The binder covered a surface of a bacterial BrnT family toxin made up of β-strands, adjoining loops and helical segments, including one near the C terminus. Structures and binding effects were both predicted rather than measured, and experiments might disagree with them.

Target sequence: MEFEWSEEMRLSTLEVRGIDFVDMQDLFDGRLVLTYDSPRGAEQRWITIGKIDGKFYAVVWTVRIDRIRIISARRARHGEEGRYRMLYD

Starting antibody Fv: VH: EVQLVQSGAEVKKPGSSVKVSCKASGGRFIIHPYSWVRQAPGQGLEWMGVILLLFDRINYAQKFQGRVTITADESTSTAYMELSSLRSEDTAVYYCARSSSASATGYFEYWGQGTLVTVSS VL: NFMLTQPHSVSESPGKTVTISCTRSSGSILKGFVQWYQQRPGSAPTTVIYENNKRPSGVPDRFSGSIDSSSNSASLTISGLKTEDEADYYCQSVEPRKQVQVFGGGTKLTVL

Predicted structure:
């Protein structure tokens, strides 16, 4: 699977939140995740909730041609983590 | 509109293999999981497995583990199911189905027309 | 590793209401969403209920779904029965950790 992002956004997210888009690719490696529709205007977007090294993250993404474009990344909210645990634990 | 078009009916001998194709059109192929479901004559629906290209995940029903292989060709938007070591009990209509969401837990929103595979000596 | 059990057949007259049950053998029915599919002879299945009680676009509101956690079951209810509703009906749910799908055995609905 090929990924893309704004390098400016990647560096900003890493500096501000300590989250690197490069590491968020792990959510697409076949591990258990939750994925929701997250539309914004005309562009269809998704949000994926998953666990990396014991921590829960939320990644907003879209598809451009045949690539996953990572738009933003953050720590998962308490309710998002709770739903994941309810379904998978 | 989304359409799933499957390959034609096949007649196979016991011990051989069959590979059924499912060409998707009218949507984004890599986003959705594709499942294979079979139905023997006069019997119910039986889930065989799923491929989730976007998440690099393939799951098989335990009954078919070791005999079924599910693959996909992104460049042709085609999913495949291959069933090996065929027996007469494998005579069935084989369906492909596309899930409604990127989640493997979504419902089967679109179905192919079905492919009859007959296994006889 | 669970099964979904449905009655083999049900029948009812046009204009009446029928309910088809779907009972989960182990683990809670709440653990995964329940879907319902309609299959007419010679056709691929189509979805009539998803996520326990939601209808896809184009499915009439006389189709409804419900969950009863005390009996560990789901139900499909069809009110105002029409002869066109005569079909096989399957429930389906998932084991979420292994992401394995399970179909019920199917119910043949006859509209007399």
């Amino acid at each position: 699977m090929e990924f893309e992002w704004s390098e400016e956004m990647r560096l900003s997210t890493l500096e501000v939140r300590g989250i690197d888009f490069v590491d968020m690719q792990d959510l697409f490696d076949g591990r258990l995740v939750l994925t929701y529709d997250s539309p914004r205007g005309a562009e269809q977007r998704w949000i994926t909730i998953g666990k990396i090294d014991g921590k829960f993250y939320a990644v907003v993404w879209t598809v451009r041609i045949d690539r996953i474009r990572i738009i933003s990344a953050r720590r998962a909210r308490h309710g998002e983590e709770g739903r994941y645990r309810m379904l998978y634990d | 509109e989304v359409q799933l078009v499957q390959s034609g009916a096949e007649v196979k001998k016991p011990g051989s293999s069959v590979k059924v194709s499912c060409k998707a059109s009218g949507g984004r192929f890599i986003i959705h999981p594709y499942s294979w479901v079979r139905q023997a004559p006069g019997q119910g629906l039986e889930w065989m497995g799923v491929i989730l290209l976007l998440f690099d995940r393939i799951n098989y029903a335990q009954k078919f583990q070791g005999r079924v292989t599910i693959t996909a060709d992104e460049s042709t938007s085609t999913a495949y199911m291959e069933l090996s070591s065929l027996r007469s009990e494998d005579t069935a209509v084989y369906y492909c189905a596309r899930s409604s969401s990127a989640s493997a837990t979504g419902y089967f929103e679109y179905w192919g027309q079905g492919t009859l595979v007959t296994v006889s000596s | 590793n669970f099964m979904l059990t449905q009655p083999h057949s049900v029948s009812e007259s046009p204009g009446k209401t029928v309910t088809i049950s779907c009972t989960r053998s182990s683990g809670s029915i709440l653990k995964g969403f329940v879907q319902w599919y309609q299959q007419r002879p010679g056709s691929a299945p189509t979805t009539v209920i998803y996520e326990n009680n939601k209808r896809p676009s184009g499915v009439p509101d006389r189709f409804s779904g419900s969950i009863d956690s005390s009996s560990n079951s789901a139900s499909l209810t069809i009110s105002g029965l029409k002869t066109e509703d005569e079909a096989d009906y399957y429930c389906q749910s998932v084991e979420p950790r292994k992401q394995v799908q399970v179909f019920g055995g199917g119910t043949k609905l006859t509209v007399l």

Numbering ran sequentially along each chain. The prefixes H: and L: marked the binder's heavy and light chains, and target residues carried no prefix. Each step was built on, and compared with, the incumbent, the best design up to that point. The starting design had no reliably modelled pose.

Step 1 changed A to P at position H:102 and T to D at position H:105, both in CDR-H3, and computed binding went up sharply. A defined pose emerged, with H:P102 against W46 and W61, while H:D105 made no lasting contact. Proline may have stiffened the loop and offered the tryptophans a nonpolar ring, although neither substitution was tested alone. Both were carried forward.

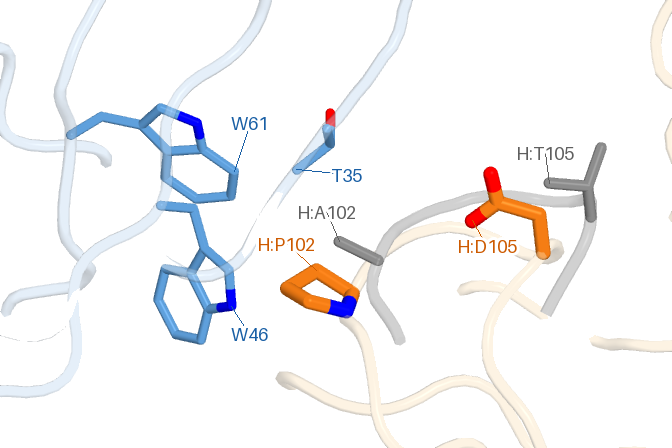
The H:102 proline and H:105 aspartate substitutions with T35, W46 and W61 (old side chains gray, new ones orange, target residues blue). The close-ups each come from a single predicted structure, whose polar contacts are dashed; the text goes by what most predictions agree on, which may be fewer bonds.

In step 2, I to V at position H:31 with R to H at position H:57 scored below the incumbent. The shorter CDR-H1 valine kept W46 but lost V63, and the CDR-H2 histidine gave up arginine's faint contact with F28, D29 and G30. H:P102 also left W61. These losses apparently outweighed gains that included a salt bridge between H:D105 and R83.

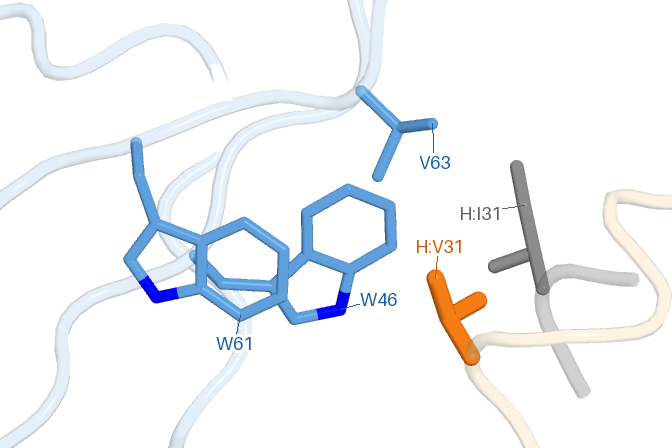
The H:31 valine substitution with W46, W61 and V63.

Step 3 combined Y to I at position H:34, K to R at position L:31 and P to A at position L:96; computed binding went down. H:34 had no stable contact in either form. L:R31 kept a hydrogen bond to the D89 backbone but lost L87, whereas L:A96 reached L87 as well as Y88. The pose shifted and drew the heavy chain off V63, a possible cause.

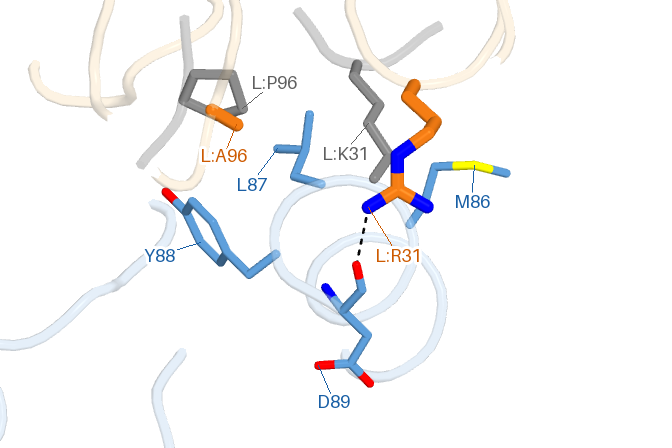
The L:31 arginine and L:96 alanine substitutions with M86 through D89.

With R to H at position H:57, F to W at position L:33 and P to V at position L:96, step 4 scored far below the incumbent. Histidine again found no stable partner, the bulky tryptophan only grazed R83 where phenylalanine had rested against it, and valine retained Y88. Elsewhere, H:R28 lost its bond to the I65 backbone and H:P102 lost W61, so the cost may have been widely shared.

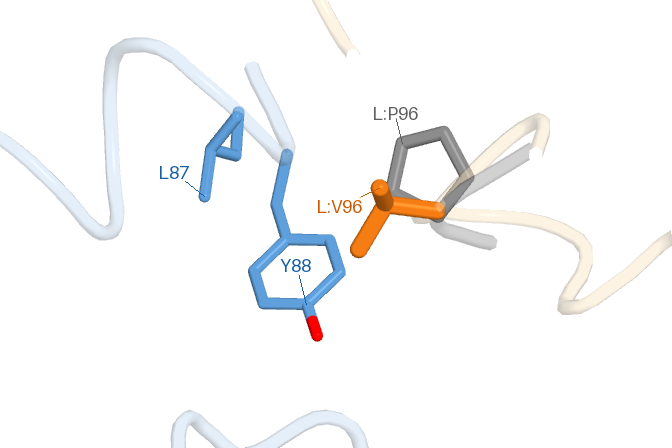
The L:96 valine substitution with L87 and Y88.

Step 5 introduced R to W at position H:28 and K to R at position L:31, and computed binding fell. Tryptophan lay against Q44, W46 and V63 but forfeited arginine's hydrogen bonds to the V63 and I65 backbone. L:R31 traded packing against L87 for a bond to its backbone. The pose moved, suggesting that H:R28 had helped to position CDR-H1.

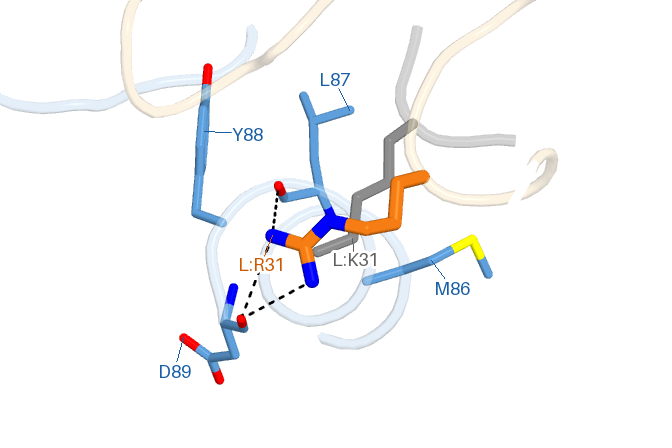
The L:31 arginine substitution with M86 through D89.

In step 6, P to I at position H:102, S to H at position H:103 and G to I at position L:32 together scored below the incumbent. H:I102 added T35 to the two tryptophan contacts, and H:H103 met V33 and hydrogen-bonded to T35. L:I32 lost only a marginal contact with L87. The contacts did not explain the decline.

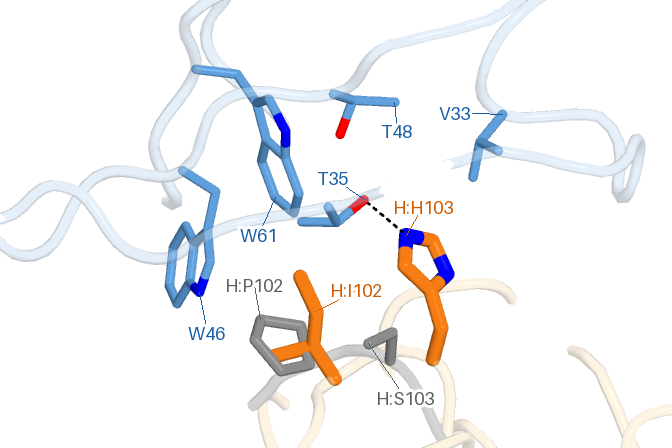
The H:102 isoleucine and H:103 histidine substitutions with V33, T35, W46 and W61.

Step 7 made a single substitution, K to R at position L:31 in CDR-L1, and computed binding went down. The bond to the D89 backbone survived, but packing against L87 disappeared, as did the bond from H:R28 to I65. Because the charge was unchanged, lysine's slimmer shape probably suited the target's C-terminal end better.

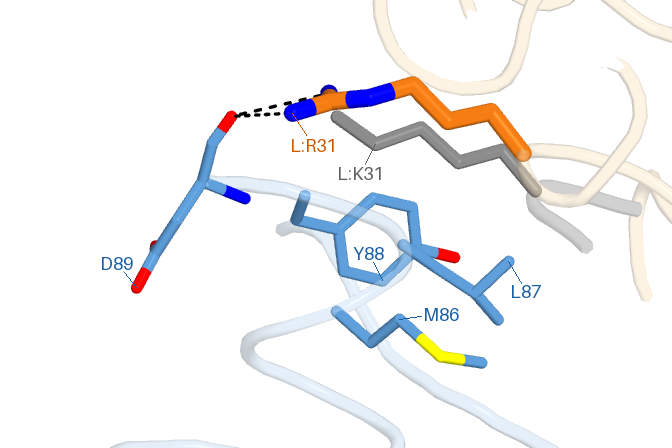
The L:31 arginine substitution with M86, L87, Y88 and D89.

After F to K at position H:55 in step 8, computed binding dropped steeply. This CDR-H2 phenylalanine had nestled against F28 and I68; with lysine, the complex could no longer be modelled with confidence. A charged group was probably a poor replacement for a ring among these hydrophobic side chains.

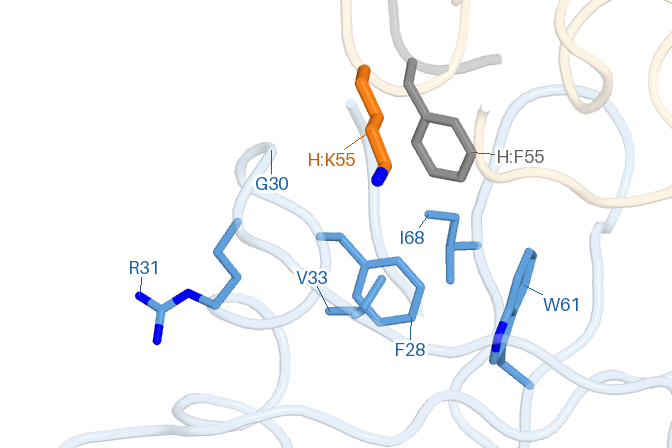
The H:55 lysine substitution with F28, V33, W61 and I68.

Step 9, S to F at position H:103, scored above the incumbent. Serine had only brushed T35, whereas phenylalanine engaged F28, V33, T35 and W61. The ring appeared to fill a largely nonpolar patch that serine was too small to cover. This design became the incumbent.

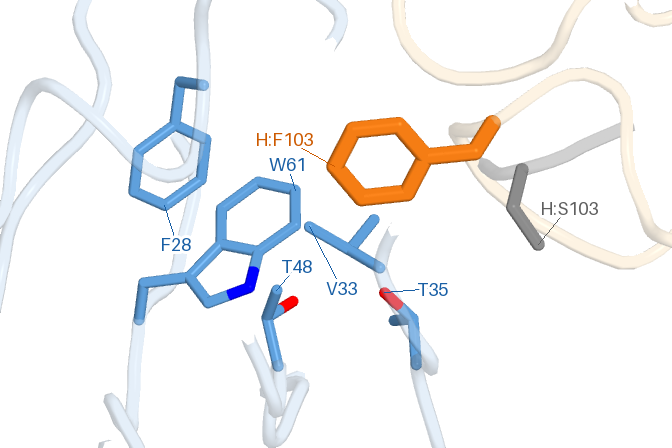
The H:103 phenylalanine substitution with F28, V33, T35, T48 and W61.

Step 10 brought S to L at position H:101, A to F at position H:104 and P to A at position L:96, and computed binding went up. Leucine gained contact with T35, H:104 still had no steady partner, and alanine kept Y88. In addition, H:D105 now hydrogen-bonded to the T35 backbone and L:F33 reached L34. Closer engagement of this strand plausibly helped, though no one substitution could be credited. All three were retained.

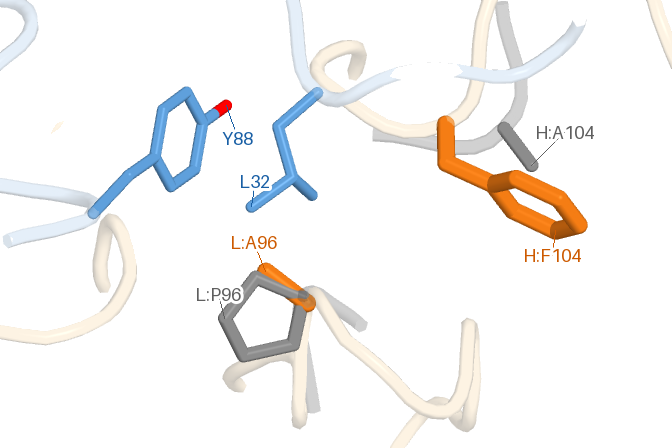
The L:96 alanine and H:104 phenylalanine substitutions with L32 and Y88.

In step 11, I to S at position H:31 left computed binding about level. Serine kept V63 and lost W46, but neighboring H:H32 took up contact with that tryptophan, perhaps compensating. The incumbent stood.

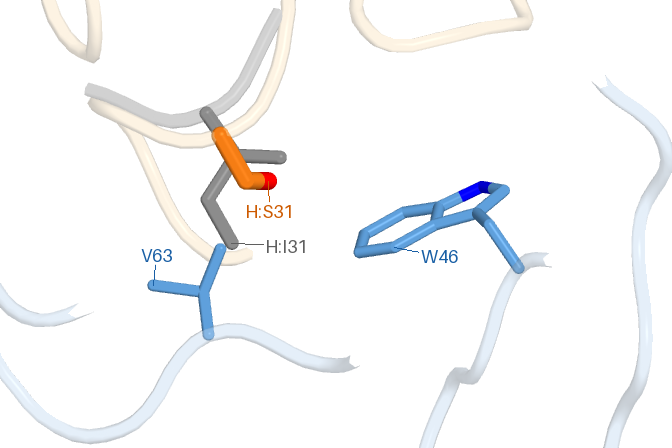
The H:31 serine substitution with W46 and V63.

Step 12, I to F at position H:30, scored on a par with the incumbent and was not adopted. The side chain exchanged contact with D66 for contact with V63, seemingly an even trade.

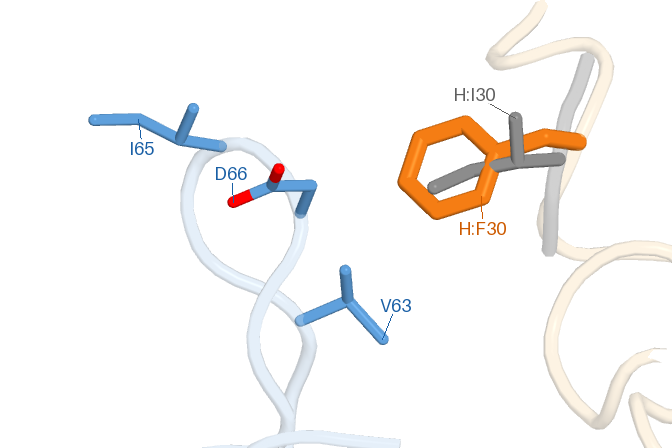
The H:30 phenylalanine substitution with V63, I65 and D66.

When step 13 paired L to Q at position H:54 with R to F at position L:97, computed binding went down sharply. Glutamine left W61 and V63 for M1. In CDR-L3, phenylalanine lay against L32 and Y88 but lacked arginine's bond to the Y88 backbone. The pose shifted, and H:F103 lost F28. Either the missing nonpolar contacts or the missing hydrogen bond could have contributed.

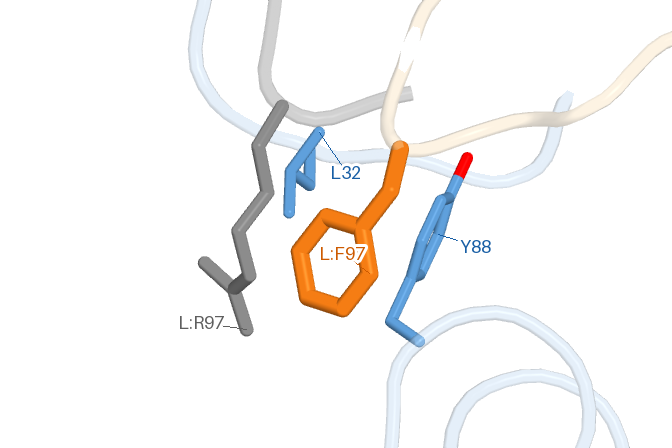
The L:97 phenylalanine substitution with L32 and Y88.

Step 14 changed F to L at position H:103 and D to T at position H:105 and scored far below the incumbent. The ring had spanned F28, V33, T35, T48 and W61, of which leucine kept only T35. Threonine lost the T35 backbone bond and merely skimmed Y88. Hydrophobicity alone seemed insufficient at H:103, although the two effects were not separated.

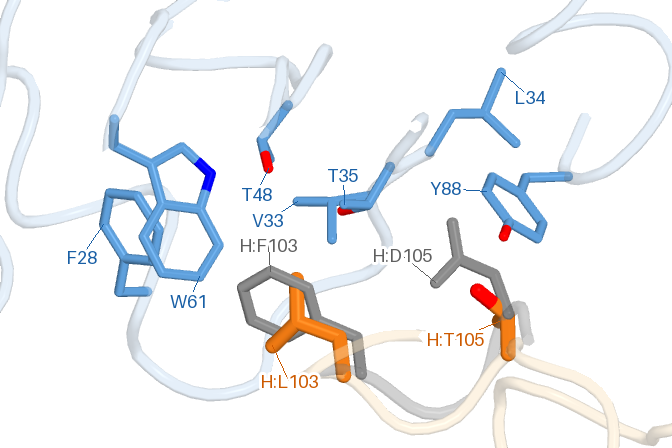
The H:103 leucine and H:105 threonine substitutions with F28, T35, W61 and Y88.

In step 15, F to Y at position H:55 and E to Y at position L:51 greatly lowered computed binding. H:Y55 preserved the contacts with M1 and F28, while L:Y51 lost a glancing contact with R83. H:L54 also left V63, and L:K31 lost a bond to the M86 backbone. A hydroxyl in nonpolar surroundings, or removal of a negative charge near R83, may have been responsible.

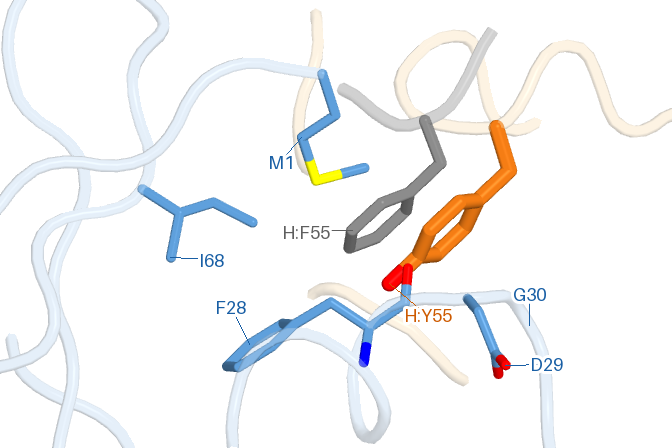
The H:55 tyrosine substitution with M1, F28 and I68.

Step 16, F to S at position H:103 with R to Q at position L:97, scored below the incumbent. Serine retained just a light touch on T35, and H:D105 lost its backbone bond there. Glutamine still bonded to Y88 but no longer met L32. Given step 9, removal of the ring probably contributed.

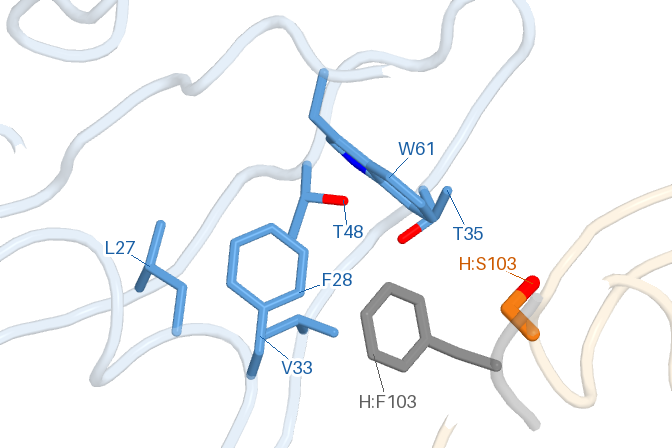
The H:103 serine substitution with F28, V33, T35, T48 and W61.

With D to L at position H:105 in step 17, computed binding went down. The hydrogen bond to the T35 backbone gave way to tenuous contacts with V33, L34, L87 and Y88, while H:L101 and L:F33 lost T35 and L34, respectively. A well-placed polar bond appeared to be worth more than loose hydrophobic contact.

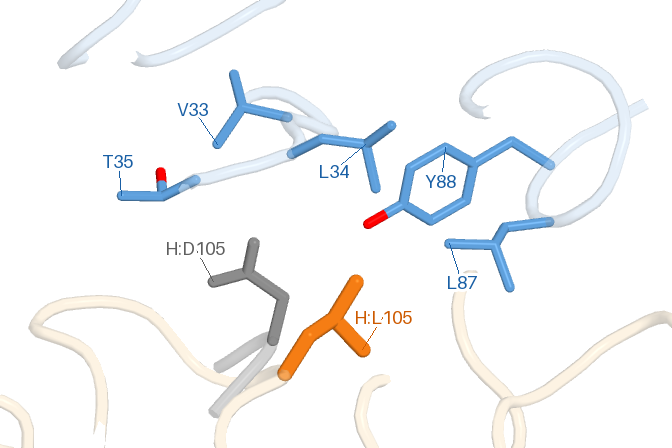
The H:105 leucine substitution with V33, L34, T35, L87 and Y88.

Step 18 introduced R to D at position H:57 and G to E at position L:32 and scored far below the incumbent. Arginine had hydrogen-bonded to the F28 backbone and glycine had lightly touched L87; afterward, no dependable pose remained. Repulsion from the acidic D29 and D89 was a possible, untested explanation.

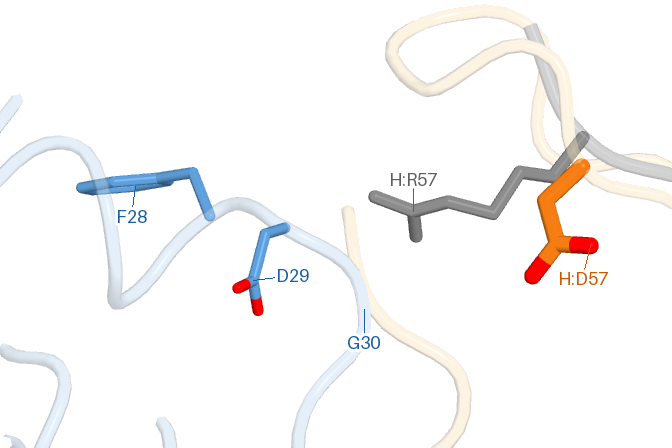
The H:57 aspartate substitution with F28, D29 and G30.

The best design was that of step 10, which carried H:L101, H:P102, H:F103, H:F104, H:D105 and L:A96. It scored far above the start, with a confidently predicted interface.

Final sequence: VH: EVQLVQSGAEVKKPGSSVKVSCKASGGRFIIHPYSWVRQAPGQGLEWMGVILLLFDRINYAQKFQGRVTITADESTSTAYMELSSLRSEDTAVYYCARSSLPFFDGYFEYWGQGTLVTVSS VL: NFMLTQPHSVSESPGKTVTISCTRSSGSILKGFVQWYQQRPGSAPTTVIYENNKRPSGVPDRFSGSIDSSSNSASLTISGLKTEDEADYYCQSVEARKQVQVFGGGTKLTVL

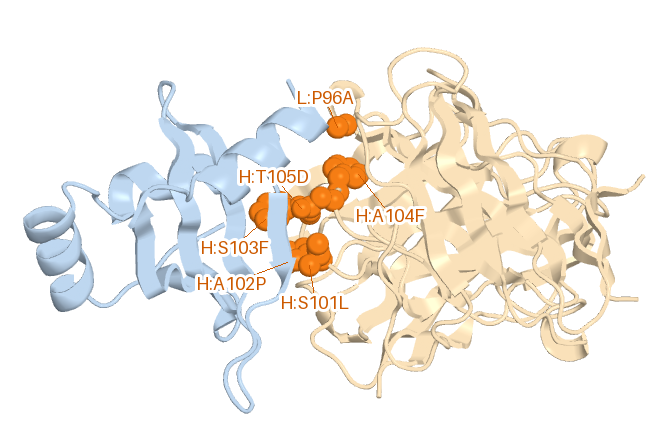
The final complex, with the target pale blue, the binder pale orange and side chains differing from the start as orange spheres.

Overall, the predictions favored nonpolar coverage of F28, W46, W61 and their neighbors: proline at H:102, phenylalanine at H:103 and H:55 and, on evidence from combined substitutions, leucine at H:54 and H:101. Around this core they favored side chains that hydrogen-bonded to the target backbone, namely aspartate at H:105, lysine at L:31 and, less certainly, arginine at H:28, H:57 and L:97. H:30 and H:31 each tolerated a change. The predictions argued against charged or polar replacements in the core, a smaller side chain at H:103, leucine at H:105, arginine at L:31, and acidic residues placed together at H:57 and L:32.